# Mutating a nanobody against the ribosome maturation factor RimM

The target is RimM from Actinomycetota, a protein that helps the small ribosomal subunit mature. The nanobody sits on a patch of beta strands and the loops beside them.

Target sequence: MEYVVARVGRPHGVRGEVTVEVRTDDPDTRFAPGAVLRTDPDRGPLTVATARWHNGTLLLTFQGVEDRTAVEGLRNTRLVVDLDDEADPDDDAWYPHQLQGLAAVTTTGTPLGTVKDLLTGGAQDVLVVTGTDGREVLVPFVTPLVPRVDVKRGKVVLSPPGGLFVELPGEPEE

Starting nanobody: DVQLQASGGGSVQAGGSLRLSCVASQNIVGTYIMGWYRQVPGSQRERVALIYSGLIRYAGSVEGRFTISRDNAKNSIYLQMNNLKPEDSAVYYCRANYGGDYWGQGTQVTVSS

A model of the two together, with the target as the first chain:
């Protein structure tokens, strides 16, 4: 199963740099120089050449992707990792009590709310989150939307589609 | 935009039955988290039942009396409500959630003693 760690944005400034929309809570590890990332749509693997932060935006270059046409061709490409290579050897279903009360955060660490419950018993589970506005938010408990569960650090990392939580860009408040 | 149309409410004596229906304007019932909520005036909406990908859950107060189901061909979900009690009186709303949050207009259920 694939985990989206970023979406490639616009070319930026110097020599093949692109902005990326970060979808992981550990970008410094995931996008370290030499990291190999798969692509969706499949354009073959990309190897990070450089990574730097500029005004809160992550900028990457990729080995062998230096010309303007190649860089423009990566726009909107999703950067993914194979979760089978990252699966915990003990990948049993989570119990609700392990997740209740954990902080729900974005892949960049922005607070989204508090986990209220995990509804189990189907082919896919449903995570119940009390948003920062007090509303009940239902999230399919699947890796593309819940890329990481970090019980030890007290958090659940979400990668929600836009409009699901109040704190997402471009959503008017009710 | 997803539109949800709930129907089937009405008045019934305690111990009676009603069946609520919710029709979605798009083919989403098999892929979205679908549910029934209810609200009495002055209270927050309460989740009554939920169906998603084989997962079915009920509020404790309705378990054993209410049954949620879906018909993907009709793009619909249903709530069969049996052995109704006065405390089940509320406006019932259907909800579709995944990549957005969509609510039906609601249908009134009134249960007389």
């Amino acid at each position: 199963m694939e985990y989206v760690v970023a979406r490639v944005g616009r070319p930026h400034g110097v020599r093949g740099e692109v902005t990326v929309e970060v979808r992981t809570d550990d970008p410094d590890t995931r996008f370290a120089p030499g990291a190999v990332l798969r692509t969706d749509p499949d354009r073959g693997p990309l190897t990070v050449a450089t990574a730097r932060w500029h005004n809160g935006t992550l900028l990457l270059t990729f080995q062998g992707v230096e010309d303007r046409t190649a860089v423009e061709g990566l726009r909107n490409t999703r950067l993914v990792v194979d979760l089978d290579d990252e699966a915990d050897p003990d990948d049993d279903a989570w119990y609700p009590h392990q997740l209740q009360g954990l902080a729900a955060v974005t892949t960049t660490g922005t607070p989204l709310g508090t986990v209220k419950d995990l509804l189990t018993g189907g082919a896919q589970d449903v995570l119940v989150v009390t948003g920062t506005d007090g509303r009940e938010v239902l999230v399919p408990f699947v890796t593309p939307l819940v890329p990481r569960v970090d019980v030890k650090r007290g958090k659940v990392v979400l990668s929600p589609p836009g409009g699901l939580f109040v704190e997402l860009p471009g959503e008017p408040e009710e | 935009d997803v539109q949800l149309q709930a129907s089937g409410g009405g008045s019934v004596q305690a111990g009676g039955s009603l069946r609520l229906s919710c029709v979605a304007s798009q083919n989403i019932v098999g892929t979205y988290i679908m549910g029934w909520y209810r609200q009495v005036p002055g209270s927050q909406r309460e989740r009554v039942a939920l169906i998603y990908s084989g997962l079915i859950r009920y509020a404790g107060s309705v378990e054993g009396r209410f049954t949620i189901s879906r018909d993907n061909a009709k793009n619909s979900i249903y709530l069969q409500m049996n052995n109704l009690k006065p405390e089940d009186s509320a406006v019932y709303y259907c909800r579709a959630n995944y990549g957005g949050d969509y609510w039906g207009q609601g249908t009134q259920v009134t249960v007389s003693s």

All structures here are predicted, and each mutation's effect is inferred from the modelled interface, with nothing measured. Numbering runs sequentially along each chain and follows no antibody scheme.

RimM's strands offer a hydrophobic surface (Leu119, Val126, Leu138, Pro140) next to the charged Arg135 and Glu136. The site also includes two glycine-rich loops, Thr120 to Asp125 and Pro161 to Leu164.

In the starting nanobody, Ile33 of CDR1 and Tyr52, Leu55 and Arg57 of CDR2 cover the hydrophobic surface. Framework residues Tyr37 and Arg47 join Arg95 of CDR3 around RimM's Glu136, while the nanobody's Asp101 pairs with RimM's Arg135. Each variant is built from, and compared with, the best design so far, which I call the parent sequence.

## L55P, R95H and G100L

Combining L55P in CDR2 with R95H and G100L in CDR3 reduces predicted binding. The variant has no reliable docking position, so only the old contacts offer clues. Leu55 lies against RimM's Leu119 to Gly122 and Val126, and proline could distort this part of CDR2. Histidine is probably too short and too weakly charged to replace Arg95's salt bridge to RimM's Glu136. The nanobody's Gly100 has no consistent contact to lose.

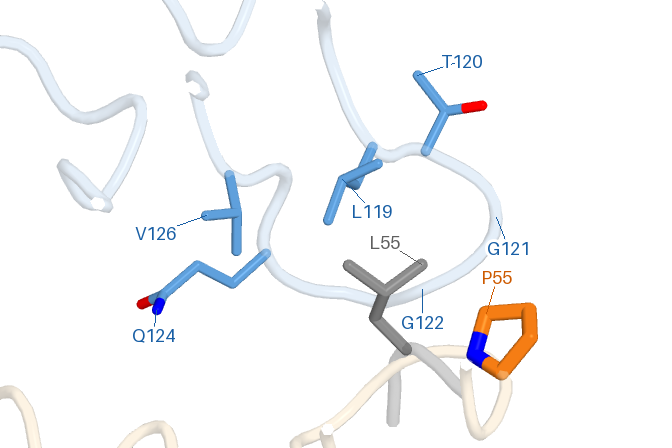
L55P is shown near RimM's Leu119, Thr120 and Val126, with the old side chain gray, the new one orange and target residues blue. The close-ups each come from a single predicted structure, whose polar contacts are dashed; the text follows the consensus of the predictions, so the two can differ.

## L55S, R57Y and N97Q

The variant carrying L55S, R57Y and N97Q comes out ahead in the prediction and becomes the parent sequence. Ser55 gives up most of leucine's packing but hydrogen bonds to the backbone of RimM's Ala123 and Gln124. Tyr57 keeps arginine's contact with RimM's Leu119, adds Thr120 and also bonds to the Gln124 backbone. In CDR3, Asn97 only grazes the target, whereas the longer Gln97 rests against its Val137, Leu138 and Leu164 and bonds to the Leu138 backbone.

The nanobody also shifts, bringing its Arg47 near the similarly charged Lys116 of RimM. The new backbone hydrogen bonds plausibly outweigh that repulsion, though no single mutation can take the credit.

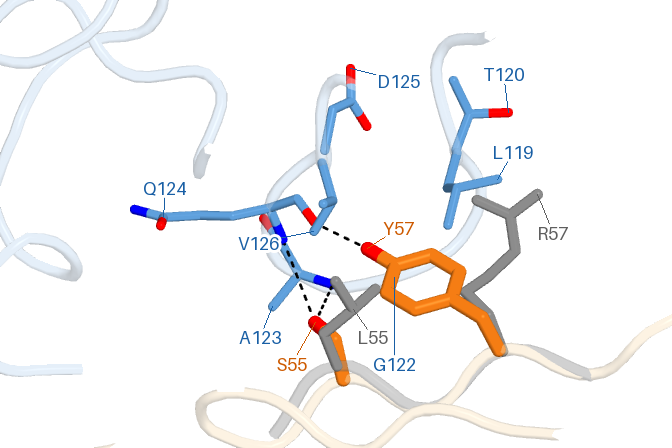
L55S and R57Y appear beside RimM's Leu119, Ala123 and Gln124, with the old binder laid onto the new pose.

## Y57E

Y57E is disfavored by the calculation. Glutamate still touches RimM's Leu119 and finds backbone hydrogen bonds at Gly121 and Gly122, but it loses tyrosine's Thr120 contact and its bond to Gln124. Hydrogen bonds elsewhere on the loop apparently do not replace what the ring and its hydroxyl provide.

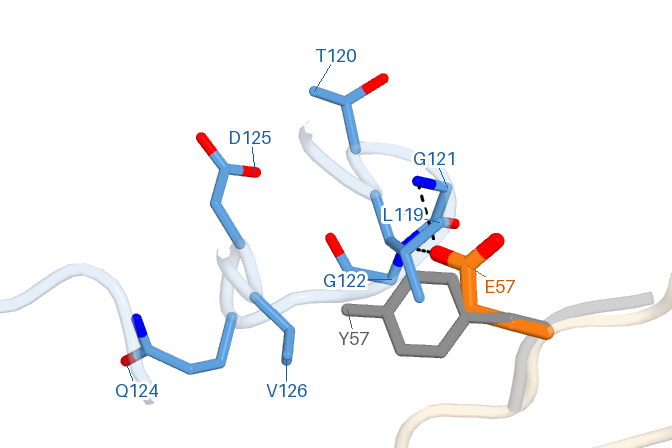
Y57E is drawn with RimM's Leu119, Gly121, Gly122 and Gln124.

## I33D, Y52L and G99D

Together, I33D, Y52L and G99D are predicted to diminish binding. The nanobody moves, and Asp33 only brushes RimM's Pro140, where isoleucine covers both Leu138 and Pro140. Leu52 keeps the target's Val126 but loses tyrosine's contacts with Met1, Gln124 and Pro140. Position 99 in CDR3 remains at the fringe. Thinner coverage of the hydrophobic surface, with a charge placed beside it, is a likely cost.

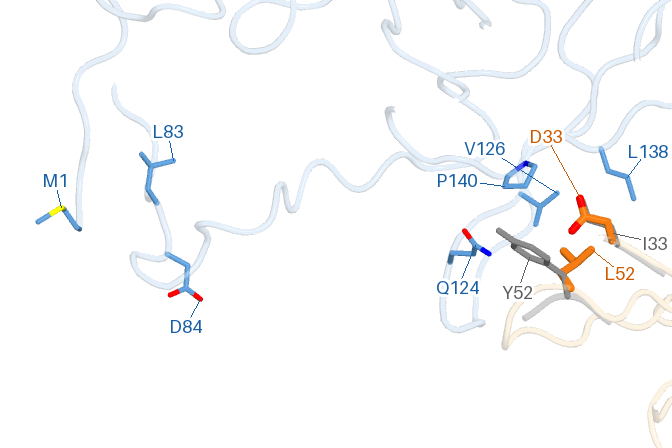
Y52L and I33D are shown with RimM's Gln124, Val126, Leu138 and Pro140.

## G99A

With G99A alone, predicted binding is improved, and the mutation is carried forward. Both glycine and alanine merely skim the RimM loop around Gly162 to Leu164, so the contacts don't explain the gain. Alanine allows fewer backbone conformations than glycine and may help hold CDR3 in shape without adding much bulk or any polarity.

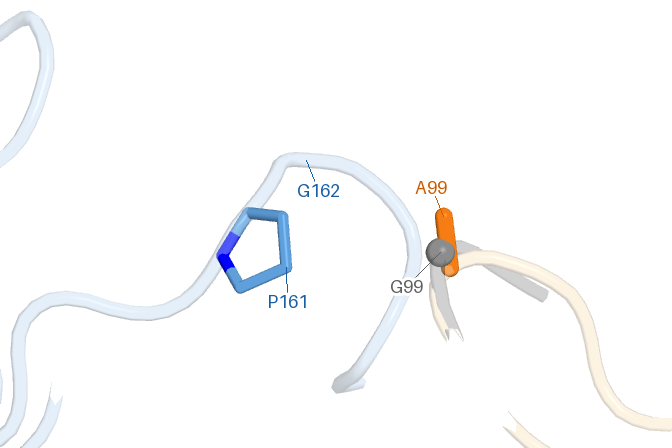
G99A is shown next to RimM's Pro161 and Gly162.

## Y57W, R95W and Q97R

With Y57W, R95W and Q97R, predicted binding is sharply reduced, and the nanobody can no longer be placed with confidence. In the parent sequence, these three positions hydrogen bond to the RimM backbone at Gln124, Glu136 and Leu138, respectively. Such bonds depend on reach and direction, which the larger replacements probably cannot match.

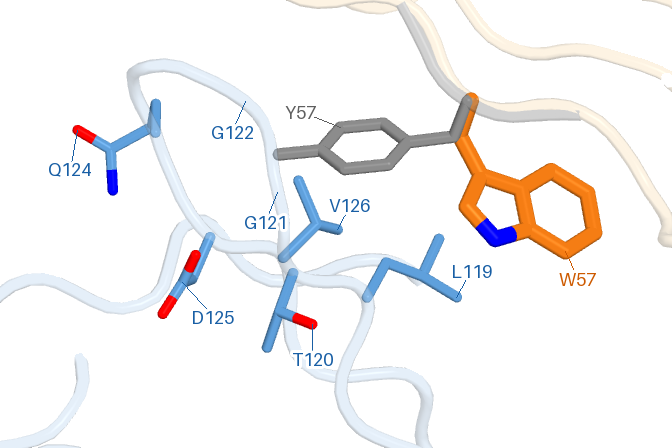
Y57W appears near RimM's Leu119, Thr120 and Gln124, with the variant laid onto the earlier design's pose.

## S55Y

On its own, S55Y comes out far behind in the prediction, with no dependable model of the complex. Ser55 bonds to the backbone of RimM's Ala123 and Gln124 at close range. Tyrosine also has a hydroxyl, but carries it at the far end of a ring that likely has no room against this loop.

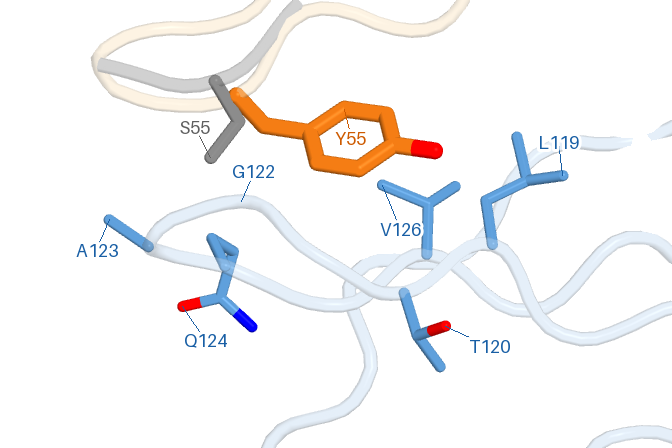
S55Y is overlaid on the earlier design's pose beside RimM's Gly122, Ala123 and Gln124.

## S55N and R95Y

S55N paired with R95Y is strongly disfavored by the calculation, and no clear binding mode emerges. Asparagine is polar but may be too long to copy serine's bonds to RimM's Ala123 and Gln124. Replacing Arg95 removes a positive charge that now lies near the target's Arg135, but also removes the group that bonds to the Glu136 backbone. Either mutation could be responsible.

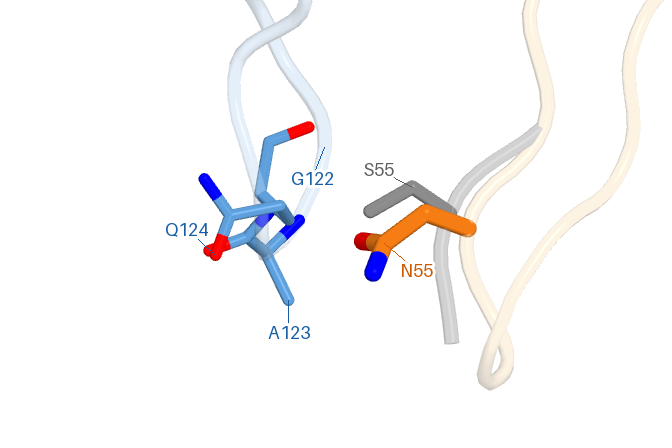
S55N is overlaid on the earlier design's pose with RimM's Gly122, Ala123 and Gln124.

## L50M and Y57F

Two conservative CDR2 mutations, L50M and Y57F, reduce predicted binding. Met50 reaches RimM's Leu119 and Val126 as well as the Leu138 that leucine touches. Phe57, however, keeps only the target's Leu119, losing Thr120, Gly122 and the bond to Gln124. The missing hydroxyl is the natural suspect, although neither mutation is tested separately.

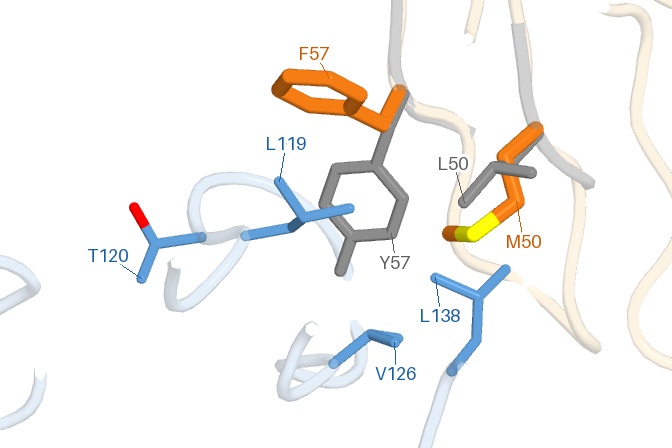
Y57F and L50M are shown with RimM's Leu119, Thr120, Val126 and Leu138, with the old binder laid onto the new pose.

## Y57R

Y57R, which restores the starting residue, comes out behind in the prediction. Arginine lies against RimM's Leu119 and Thr120 and bonds to their backbone, and the nanobody's Tyr52 picks up the target's Val126. Tyr57's links to RimM's Gly122 and Gln124 are gone, though. As with glutamate, it seems to matter which part of the loop is held.

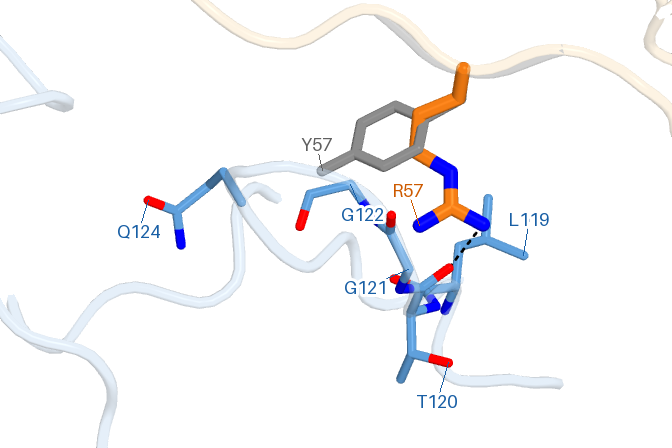
Y57R is drawn with RimM's Leu119, Thr120 and Gln124, with the old binder superposed on the new pose.

## S55N, R95H and Q97Y

The combination of S55N, R95H and Q97Y is predicted to diminish binding greatly, leaving the nanobody's placement uncertain. It replaces side chains that bond to the RimM backbone at Ala123, Gln124, Glu136 and Leu138. The newcomers can all form hydrogen bonds, but presumably not with the same geometry, and their individual effects cannot be separated.

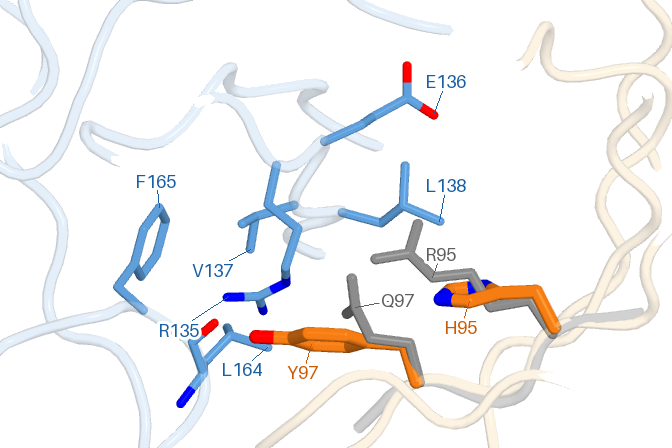
Q97Y and R95H appear near RimM's Arg135, Glu136, Leu138 and Leu164, with the variant laid onto the earlier design's pose.

## S53D and Y98R

S53D in CDR2 and Y98R in CDR3 are together predicted to boost binding, and both enter the parent sequence. Ser53, whose backbone bonds to RimM's Ala123 in the starting design, has no persistent contact by this stage, and neither does Asp53. Arg98, like the tyrosine it replaces, only grazes RimM's Leu164.

The visible difference is next door, where the nanobody's Ala99 now settles against the target's Pro161. An indirect adjustment of CDR3 is possible, but the mutated residues' own contacts don't account for the result.

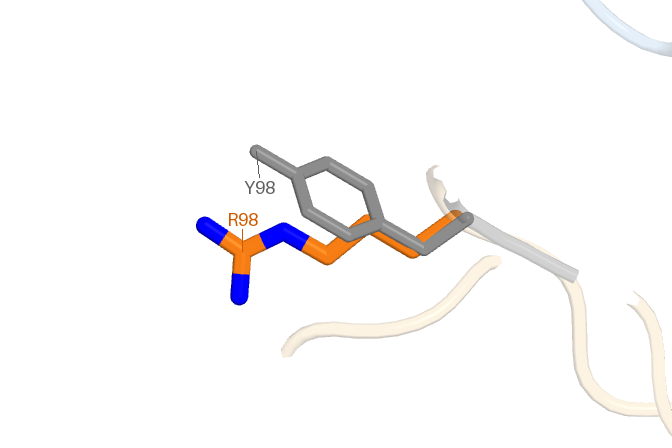
Y98R is shown with no target residue close enough to be drawn.

## Y57D and A99Y

With Y57D and A99Y, predicted binding is greatly reduced. Asp57 retains only RimM's Leu119, giving up tyrosine's other packing and its backbone bonds to Gly122 and Gln124. Tyr99, despite its size, makes only glancing contact with the target's Pro161 and Gly162.

The nanobody repositions, so that its Ile33 gains RimM's Val126 and its Ser55 gains Gly122, while its Arg47 leaves Leu119. Those gains apparently fall well short of replacing the lost contacts.

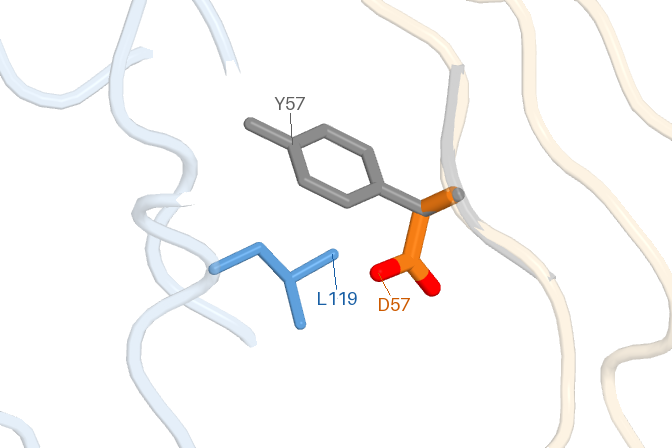
Y57D is shown beside RimM's Leu119, with the old binder laid onto the new pose.

## Q97F

Q97F is strongly disfavored by the calculation, which finds no trustworthy docked arrangement. The neighboring Leu138 and Leu164 of RimM might seem to invite a hydrophobic residue. Glutamine, however, both lies against them and hydrogen bonds to the Leu138 backbone. A phenyl ring cannot make that bond and may also be too wide for the space.

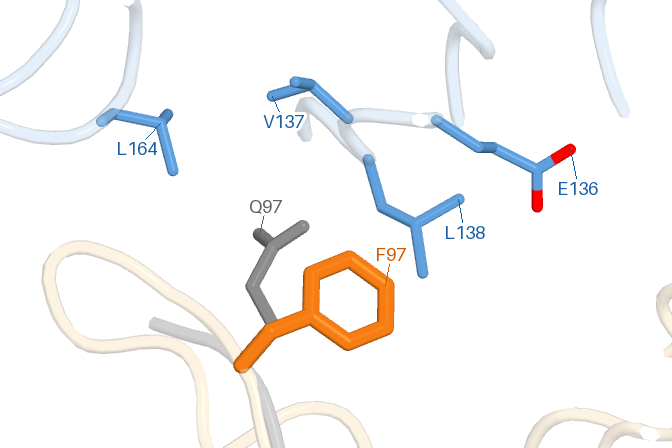
Q97F is overlaid on the earlier design's pose near RimM's Val137, Leu138 and Leu164.

## S55F, Y57A and R98N

S55F, Y57A and R98N together cut predicted binding steeply, and the modelled complex is too uncertain to read. Neither phenylalanine nor alanine has the hydroxyl with which Ser55 and Tyr57 hold RimM's backbone from Gly122 to Gln124. Arg98 has only a faint contact with the target's Leu164 to lose, so the CDR2 mutations are the likelier cause, though this variant cannot establish that.

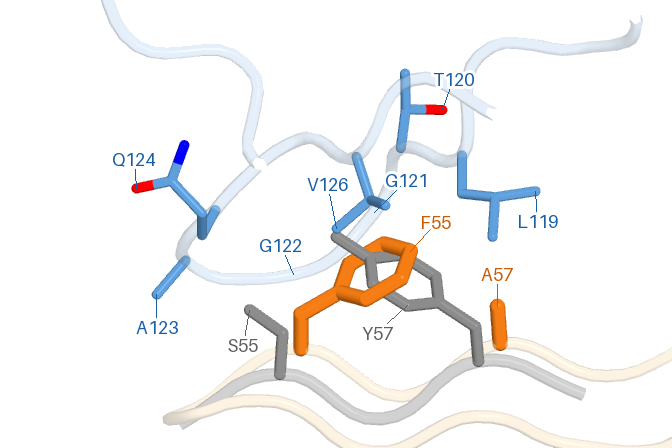
Y57A and S55F are shown with RimM's Leu119, Gly122, Ala123 and Gln124.

## Q97N, R98Y and A99S

The CDR3 variant with Q97N, R98Y and A99S falls far behind in the prediction. Asn97 keeps the backbone bond and packing at RimM's Leu138 but no longer reaches Leu164. Tyr98 gains the target's Pro140, while Ser99 loses Pro161 and only skims Gly162 and Gly163. This suggests that the Leu138 bond is not enough, and that CDR3 also benefits from holding the Pro161 to Leu164 loop.

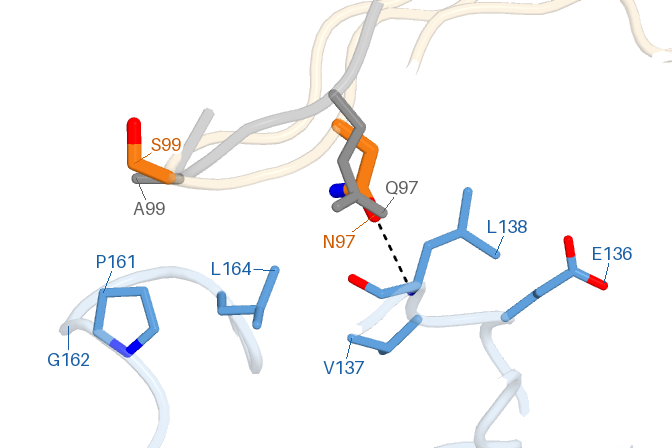
Q97N and A99S are drawn with RimM's Leu138, Pro161, Gly162 and Leu164.

## Y57D

By itself, Y57D is predicted to diminish binding greatly. Aspartate again touches only RimM's Leu119, losing the packing at Thr120 and Gly122 and the backbone bonds to Gly122 and Gln124. The nanobody's Tyr52 gains the target's Val126, evidently too little to compensate. A short, charged side chain probably cannot span this loop, which may also explain much of the loss when Y57D accompanies A99Y.

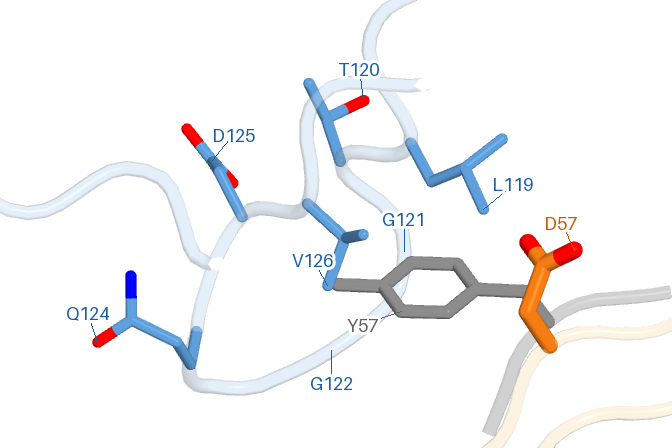
Y57D appears with RimM's Leu119, Thr120, Gly122 and Gln124.

## The final design and what RimM wants from a binder

The best design carries S53D, L55S, R57Y, N97Q, Y98R and G99A. It comes out far ahead of the starting nanobody in the prediction, although its interface is modelled with only moderate confidence.

Final nanobody: DVQLQASGGGSVQAGGSLRLSCVASQNIVGTYIMGWYRQVPGSQRERVALIYDGSIYYAGSVEGRFTISRDNAKNSIYLQMNNLKPEDSAVYYCRAQRAGDYWGQGTQVTVSS

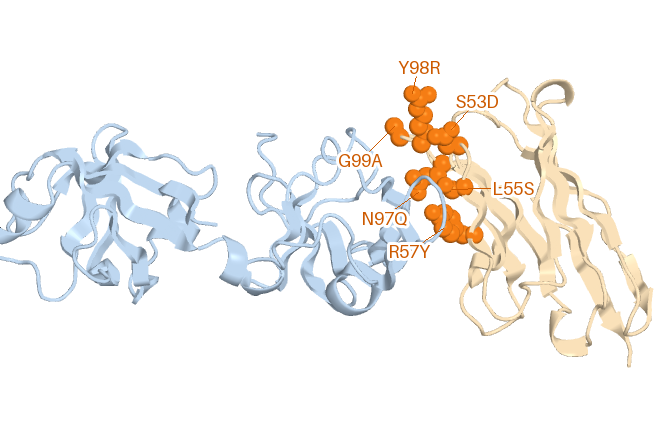
The whole final complex is shown with RimM pale blue, the nanobody pale orange and the side chains that differ from the start as orange spheres.

The predictions favor a binder that hydrogen bonds to RimM's exposed backbone while covering the hydrophobic residues beside it. Single mutations support this most clearly at three nanobody positions. A small serine at 55 and a tyrosine at 57 hold the target's Gly122 to Gln124, while a glutamine at 97 bonds to its Leu138 and reaches Leu164. Alanine at 99 is also favored over glycine, and ends up against RimM's Pro161.

The rest of the modelled interface uses the nanobody's Ile33, Leu50 and Tyr52 to cover RimM's Leu138 and Pro140. Its Tyr37, Arg47 and Arg95 supply polar partners for the target's Glu136, and its Asp101 pairs with Arg135. These look worth keeping, though none is mutated alone. Asp53 and Arg98 in the nanobody are favored as a pair, for reasons the contacts leave unclear.

The calculation disfavors aromatic rings at 55 and 97 and charged residues at 57, especially aspartate. Every variant replacing Arg95 also falls behind, always in company with other mutations. At this site, the predictions reward side chains with the reach to meet particular backbone groups more than they reward added bulk.